# A Minibinder and Its Interface with an Archaeal DUF45 Protein

Let's begin with the starting design, a helical minibinder of 73 residues. It sat with its first helix laid across a largely helical surface of its target, a DUF45 domain-containing protein from Archaea. All the structures and binding outcomes here were predicted by computer, and none was measured.

The target: MSQSKSGPKDGFQEAEFQRTIVRLIAMERKPEEALDALCSHYRVERPALRIGLPRGEKKALGCYVHRERTIYISSEEYLFDPYVLIHEFYHHLRHVGGKHRGTERHARDFALSFLRNAQGTAASRSDVTC

The starting binder: NDYSELSDEEILEIFENILQETYEYNKDKGLSKEEVFELFKKYQPKLAKELIKRAKKNKDFYKKQQKIIESLQ

In silico complex, binder last:
């Protein structure tokens, strides 16, 4: 397998993929298609997506129930929030993919990477203006 | 899994990304930067509420928020 085939695609294609996911969720309002694309990209099975919270859960914006392999989003308005949806997808990815480890901090960083990479240079410019 | 765990910088990063995508997605409508921000607030009401809350508490946050709106392109 040639190294040259992977080189020009890695960073650019990942950034374009992440931007596509954000657009699908926030602009096109197609969270099911966004999940399909995420699952294809990370090569994991598709979680279910439901509106509401599981019985006994009252306070979360969303949650992932691993035994059901289901993402619950508390209300329709959070369904189109890329941070919330991608955060919960990370918990699915950790559970079924076996490669990601960690905590809510890792889920936060995963979701932010999608949002930083699409237009992430603005925040970096603010930090770099030395 | 809520916004309260995010720093001001992280909230502004999310805001900037989604606001820019709102602008790009609606580019053919000839909206002003202020109209794009109003559309963003309609589509992302929970994030908008958080932005307003933080801007009321912190003038520097408000100024950074305004710079983001002004920098749309």
């Amino acid at each position: 397998m040639s190294q040259s085939k992977s080189g020009p695609k890695d960073g650019f294609q990942e950034a374009e993929f992440q931007r596509t996911i954000v657009r699908l969720i926030a602009m096109e309002r197609k969270p099911e298609e966004a999940l399909d694309a995420l699952c294809s990209h990370y090569r994991v099975e598709r979680p279910a997506l439901r509106i509401g919270l599981p019985r006994g859960e009252k306070k979360a914006l969303g949650c992932y129930v691993h035994r059901e392999r289901t993402i619950y989003i508390s209300s329709e308005e959070y369904l189109f929030d890329p941070y919330v949806l991608i955060h919960e997808f990370y918990h699915h990815l950790r559970h079924v993919g076996g490669k990601h480890r960690g905590t809510e901090r890792h889920a936060r960083d995963f979701a932010l990477s999608f949002l930083r990479n699409a237009q992430g240079t603005a925040a970096s410019r603010s930090d770099v203006t030395c | 899994n809520d916004y309260s765990e995010l720093s001001d910088e992280e909230i502004l990063e999310i805001f900037e990304n989604i606001l820019q995508e709102t602008y790009e997605y609606n580019k053919d409508k000839g909206l002003s930067k202020e109209e794009v921000f109003e559309l963003f607030k309609k589509y992302q009401p929970k994030l908008a509420k958080e932005l307003i809350k933080r801007a009321k508490k912190n003038k520097d946050f408000y100024k950074k928020q305004q710079k983001i709106i002004e920098s749309l392109q």

At one end, the binder's N-terminal loop reached target L61, D81 and Y83. Along helix 1, binder I14 and I18 leaned on target L115, while E10, E13 and E21 formed salt bridges with target arginines. Farther on, binder T22 and Y25 met target M27. Away from that helix, binder Q44 hydrogen-bonded to the backbone of target F80, and binder K46 paired with target E77.

Each variant was built on the best design so far and compared with it. I'll call that design the baseline.

## The N-terminal loop and helix 1

L6V+T22N was predicted to impair binding, and by a lot. Binder L6 had rested against target Y83 and R108, and binder T22 against target M27, but the variant could not be placed reliably on the target. Valine has less reach than leucine, and asparagine puts a polar amide beside a greasy methionine. Either could have spoiled the fit, and since they came together, I can't divide the blame.

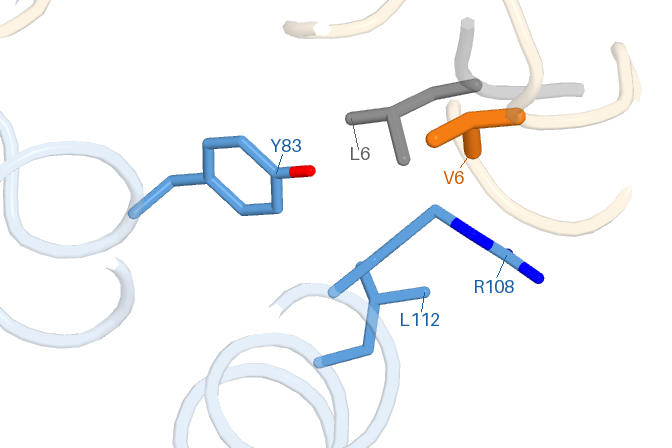
Binder L6V near target Y83, R108 and L112, with the old side chain in gray, the new one in orange and target residues in blue. Dashes in these pictures mark polar contacts in a single prediction; the text counts only contacts that most of the models share.

Under Y3F+E21M, predicted affinity for the target held about steady. Without its hydroxyl, binder residue 3 gave up a hydrogen bond to target D81 and settled against Y83, L112 and L115. Binder M21 lost the salt bridges to target R19 and R23, yet still lay against both arginines and M27, and it added V22. The whole binder shifted, too. New nonpolar contact may have paid for the lost polar bonds, but neither mutation was kept.

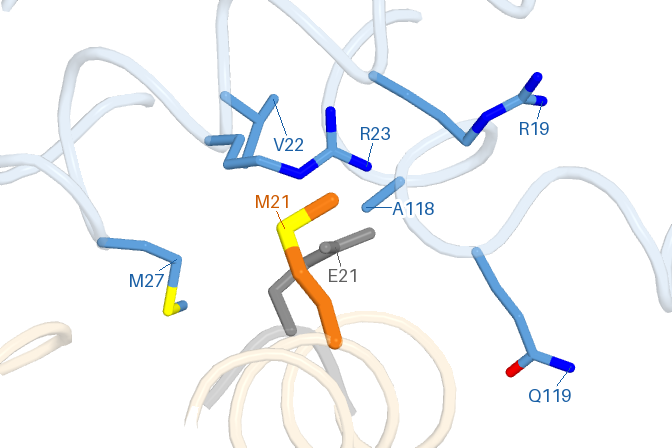
Binder E21M among target R19, V22, R23 and M27.

Against the target, the D2E+L6R form was predicted to perform far worse than the baseline. Binder D2 had touched target L61, and binder L6 had touched target Y83 and R108. Now no convincing arrangement emerged. An arginine beside target R108 suggests charge repulsion, although the longer acid at position 2 may also have contributed.

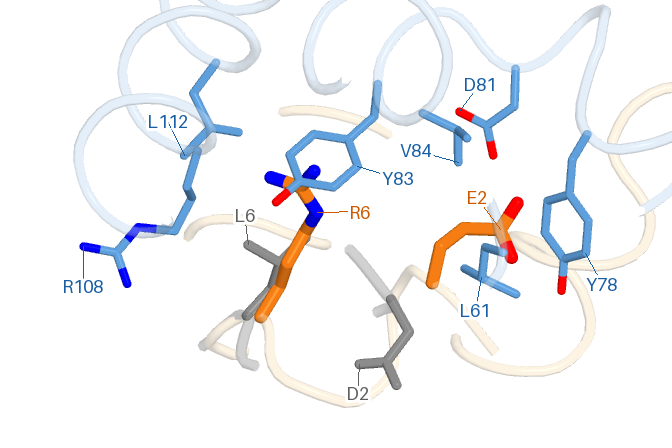
Binder D2E+L6R, superimposed on the baseline's pose, with target L61, D81, Y83 and R108.

## Around target M27 and its neighbouring arginines

The short version for Y25R: much worse predicted binding. The binder's tyrosine had covered target M27 and E28, and without it the binder had no dependable position. You might have expected arginine to pair with target E28. However, target R23 was nearby as well, and a flexible, charged chain was presumably a poor substitute for a flat ring against methionine.

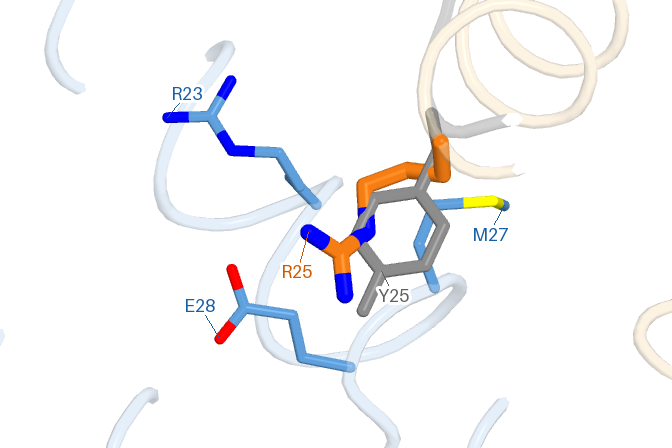
Binder Y25R beside target R23, M27 and E28.

Next, a change was made to the binder: E24P. The computed outcome for binding was a steep decline. Binder E24 had only grazed target R19 and R23, so there was little direct contact to lose, and yet the variant's placement became uncertain. The likelier explanation lies in the backbone. Proline lacks the amide hydrogen that a helix needs, and it may have distorted the turn that presented binder E21 and Y25.

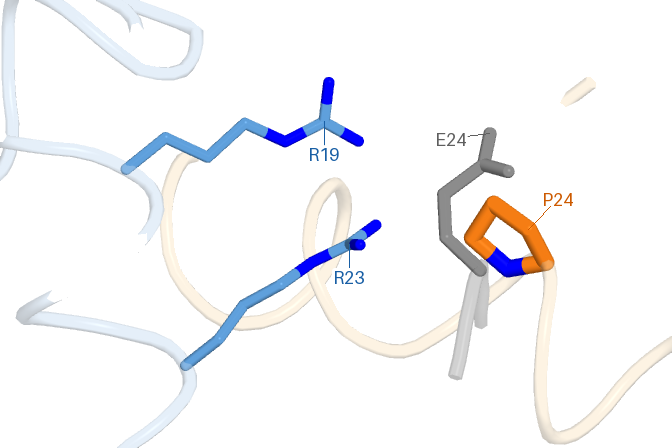
Binder E24P, overlaid on the baseline's pose, near target R19 and R23.

N1W+T22E made little difference to predicted binding. Binder N1 had contacted target G62, H87 and E88. The tryptophan let go of G62, hydrogen-bonded to the other two, and spread over target L61, Y83 and V84, while binder E22 still met target M27. Elsewhere, though, some packing disappeared, including that of binder I18 on target P82. Gains and losses may have cancelled, and the starting design remained the baseline.

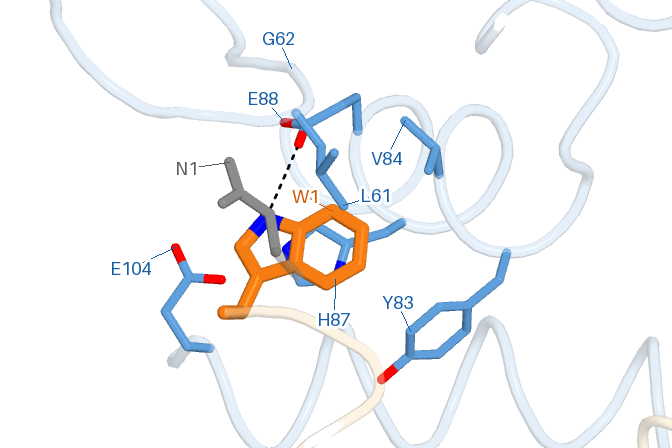
Binder N1W with target L61, G62, Y83, V84, H87 and E88.

Under E16L+Y43K, modelled affinity went up. Binder E16 had lacked a consistent partner, whereas the leucine reached target Q119, which binder Q20 released. On helix 2, binder Y43 had only skimmed target A26 and R29, and the lysine brought a positive charge close to that arginine, hardly an obvious benefit. Binder P45 also picked up target E77. These contacts don't fully explain the gain or tell us which mutation earned it. Both went forward into the new baseline.

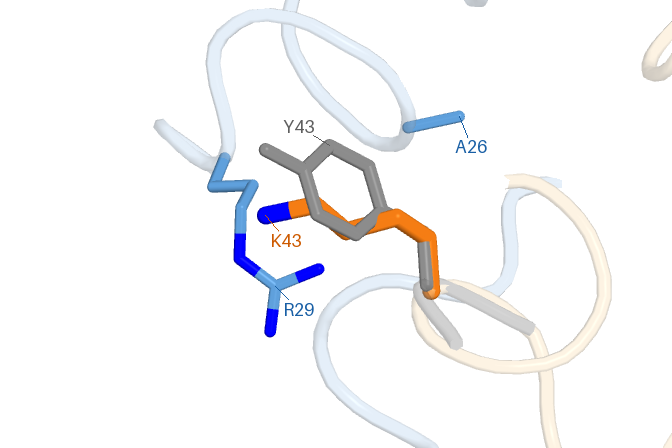
Binder Y43K next to target A26 and R29.

The E21D form performed worse than that baseline in the prediction. Glutamate at binder position 21 had stretched along target R19, R23 and M27, forming salt bridges with both arginines. Aspartate kept only the bridge to R23. This was a clean comparison, with the same charge on a chain one carbon shorter, and it suggests that reach mattered here. The glutamate stayed.

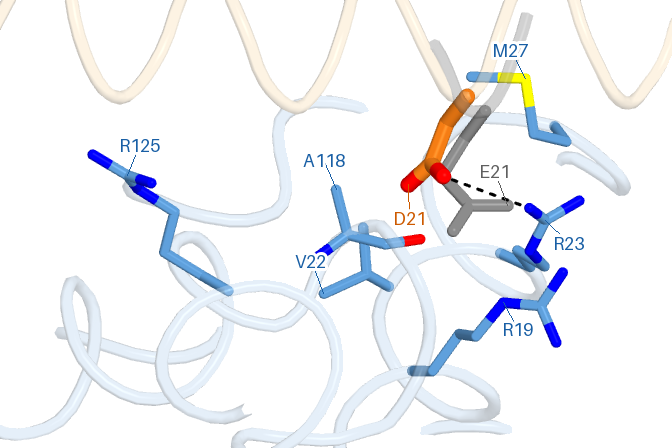
Binder E21D facing target R19, V22, R23 and M27.

## The surface around target F80, Y83 and L115

For Q44D, the short version was a large predicted loss of binding. Binder Q44, in the loop before helix 3, had hydrogen-bonded to the backbone of target F80. With aspartate there, no trustworthy complex was predicted. Glutamine can donate a hydrogen bond to a backbone carbonyl, which a charged aspartate cannot do. The new acid may also have been unwelcome so near target D81.

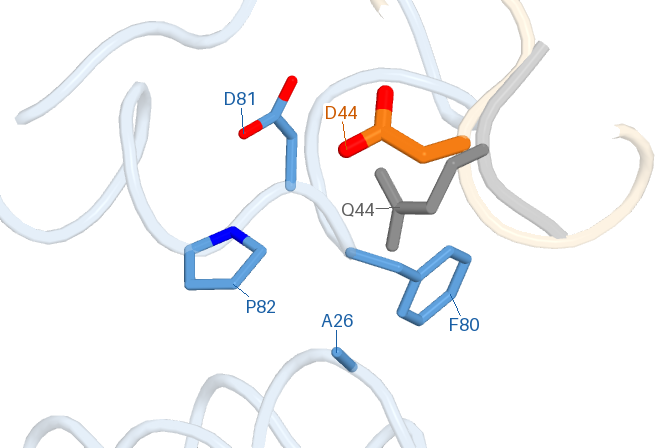
Binder Q44D, placed onto the baseline's pose, with target A26, F80, D81 and P82.

The binder then received L6Y+E21L, and the expected outcome for binding was a sharp decline. Binder Y6 kept target Y83 but lost R108. Binder L21 touched target V22 and M27 but, unlike the earlier methionine, left both R19 and R23. The hydrogen bond from binder N17 to the backbone of target L115 went as well. A bulky ring at position 6, too little reach at 21, or both could account for the result.

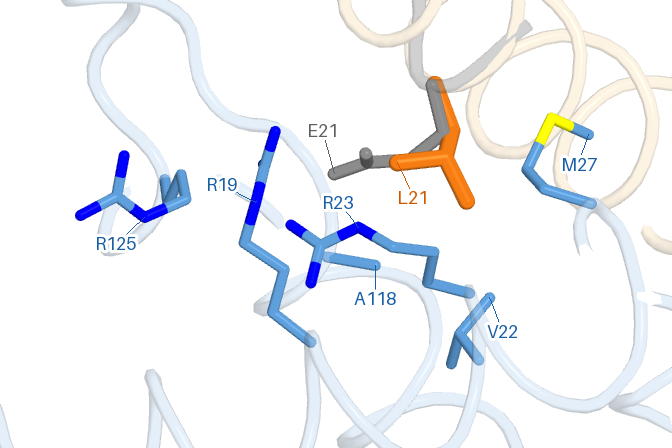
Binder E21L shown with target R19, V22, R23 and M27.

I14A was predicted to improve binding. The binder's isoleucine had contacted target Y83, L112 and L115, and alanine retained only L115. So why would less side chain help? Look at the neighbours: binder Y3 now nestled against target D81 and Y83, and binder K46 reached target L61. My inference is that the smaller residue let the surrounding surfaces settle together, and alanine also suits a helix better than isoleucine does. This mutation came alone, so the credit was its own, and it joined the baseline.

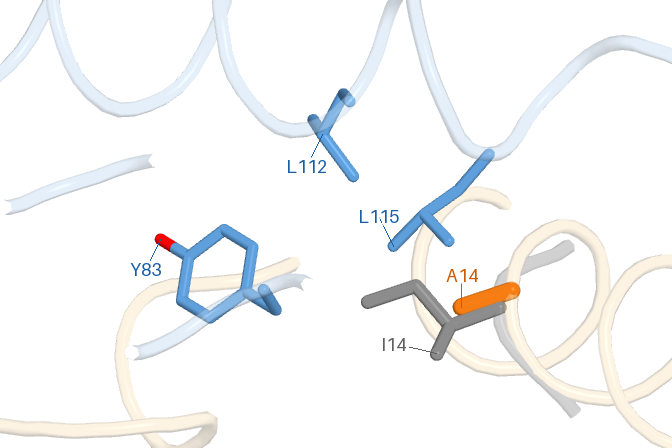
Binder I14A opposite target Y83, L112 and L115.

## The flanks of the interface

Under D2G+K46L, predicted affinity rose. By this point binder D2 made only glancing contact with target Y83, and glycine was similarly peripheral. Binder K46 no longer had its original salt bridge and lay against target L61 and Y78, the same partners that leucine then took. Leucine plausibly suited those nonpolar surfaces better. An unfavorable approach between binder E10 and target D109 also disappeared. The two mutations were never separated, and both were carried forward.

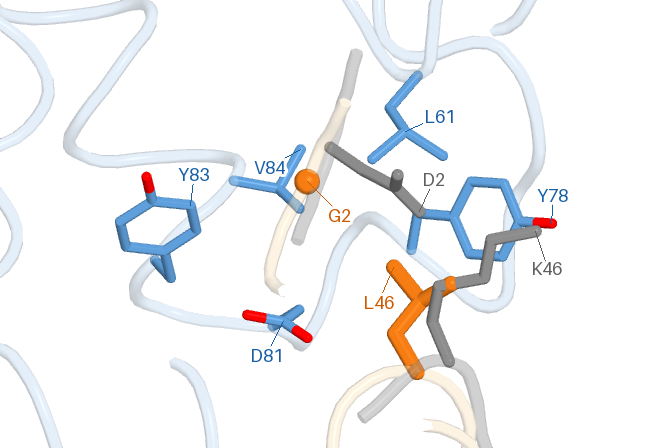
Binder D2G+K46L with target L61, Y78, D81 and Y83.

Against the target, the L16F+K43G form was computed to be roughly on a par with the baseline. Binder L16 now only brushed target N117, and phenylalanine did little more at target Q119. Glycine at binder position 43 removed the positive charge near target R29, with no net benefit for the pair. Neither side chain seemed to bear much load, and the baseline was unchanged.

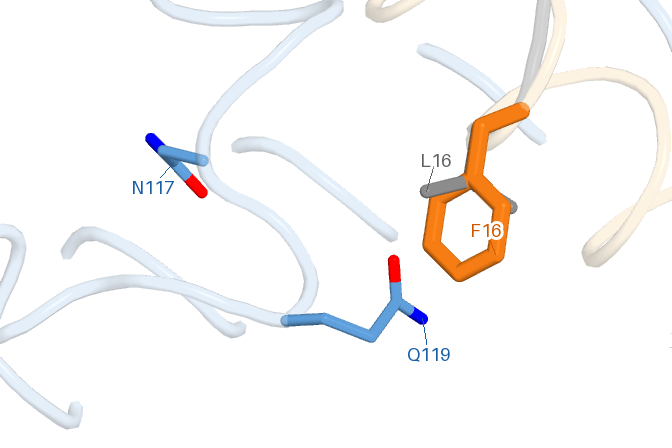
Binder L16F near target N117 and Q119.

The short version for Y25F+P45G: no real change in modelled binding. Binder F25 covered target M27 and E28 just as tyrosine had, and binder residue 45 stayed at the fringe of target E77. Set beside the arginine variant, this suggests that the ring at position 25 mattered and its hydroxyl was dispensable. The pair was not adopted.

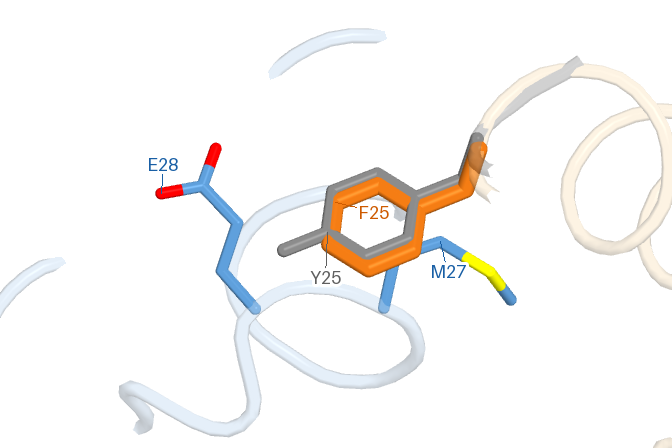
Binder Y25F against target M27 and E28.

## The middle of helix 1 and the N-terminus

Another variant carried N17M+E21Y, and the modelled outcome for binding was essentially no change. Binder N17 had touched target L115 and hydrogen-bonded to the backbone of R116. Methionine instead lay against target V22, L115 and R116. Binder Y21 spanned target R19, V22, R23 and M27, with a hydrogen bond to R23 in place of the salt bridges. Binder Y25 gained contacts, while binder I18 lost target L115. Again, a long, uncharged residue appeared able to stand in for glutamate, though the baseline stayed as it was.

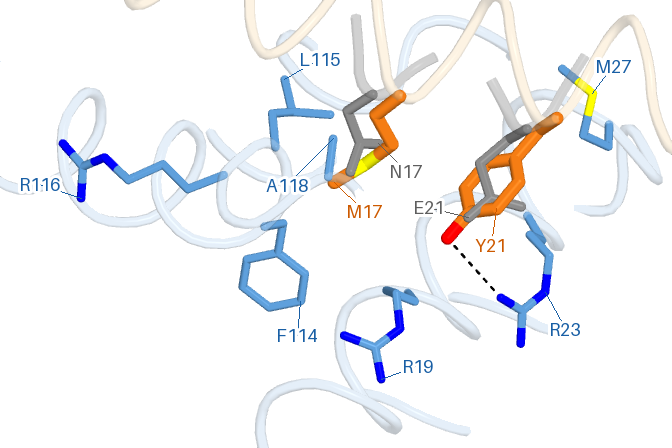
Binder N17M+E21Y with target R19, R23, M27, L115 and R116.

N1S+L16I was predicted to leave binding about where it was. Binder N1 by now had only a faint contact with target L61, and serine had no lasting partner. Binder I16 sat against target N117 more firmly than leucine had. These looked like small adjustments at the rim, and neither was retained.

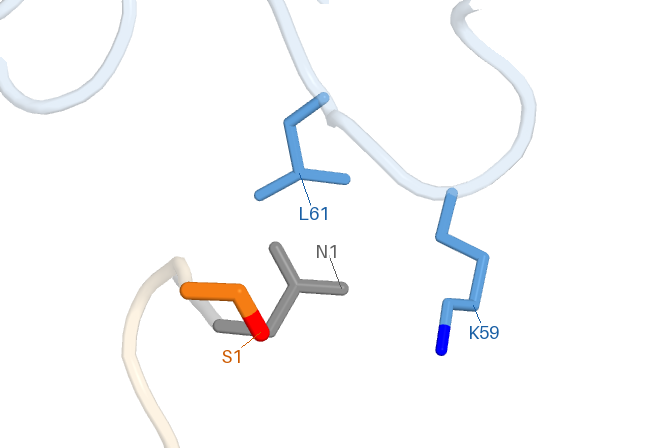
Binder N1S near target K59 and L61.

## The interface as a whole

The best design overall came from the D2G+K46L step. It carried D2G+I14A+E16L+Y43K+K46L relative to the start, and was predicted to bind far better than that design, with a confidently modelled interface.

Its sequence: NGYSELSDEEILEAFLNILQETYEYNKDKGLSKEEVFELFKKKQPLLAKELIKRAKKNKDFYKKQQKIIESLQ

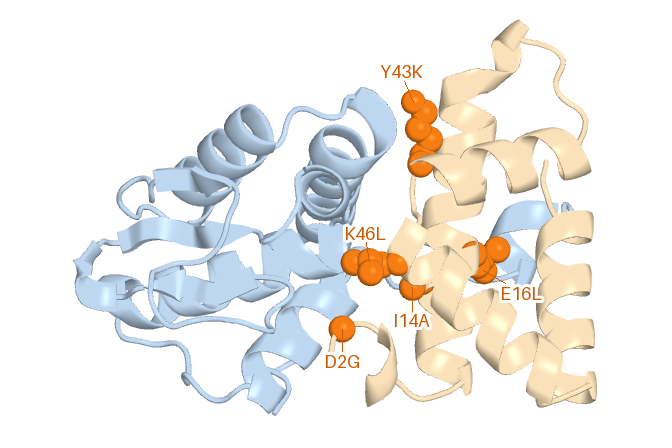
The whole final complex, with the target in pale blue, the binder in pale orange and the side chains that differ from the start as orange spheres.

So what did this target want? The predictions favored a binder whose helix 1 ran from target L112 and L115 to M27, with binder A14, N17 and I18 gathered on L115. At position 14, small alanine was preferred over isoleucine. At binder position 21, they favored a side chain long enough to engage both target R19 and R23. Glutamate did this with salt bridges, and methionine and tyrosine were tolerated in paired mutations. At binder position 25, they favored an aromatic ring over target M27 and E28.

Around that helix, the favored design kept binder Q44 bonded to the backbone of target F80, binder Y3 on target D81 and Y83, and binder L6 on target Y83 and L112. Every replacement of L6 fared far worse, though always alongside another mutation. Leucine at binder position 46, facing target L61 and Y78, was favored together with glycine at 2. Binder L16 and K43 likewise helped as a pair, but those positions, like 1 and 45, appeared to tolerate alternatives.

As for what to avoid, the predictions argued against proline at binder position 24, arginine at 25, and aspartate at either 21 or 44. They also argued against assuming that a bigger side chain makes a better contact, since the only gain traceable to a single mutation came from making one smaller.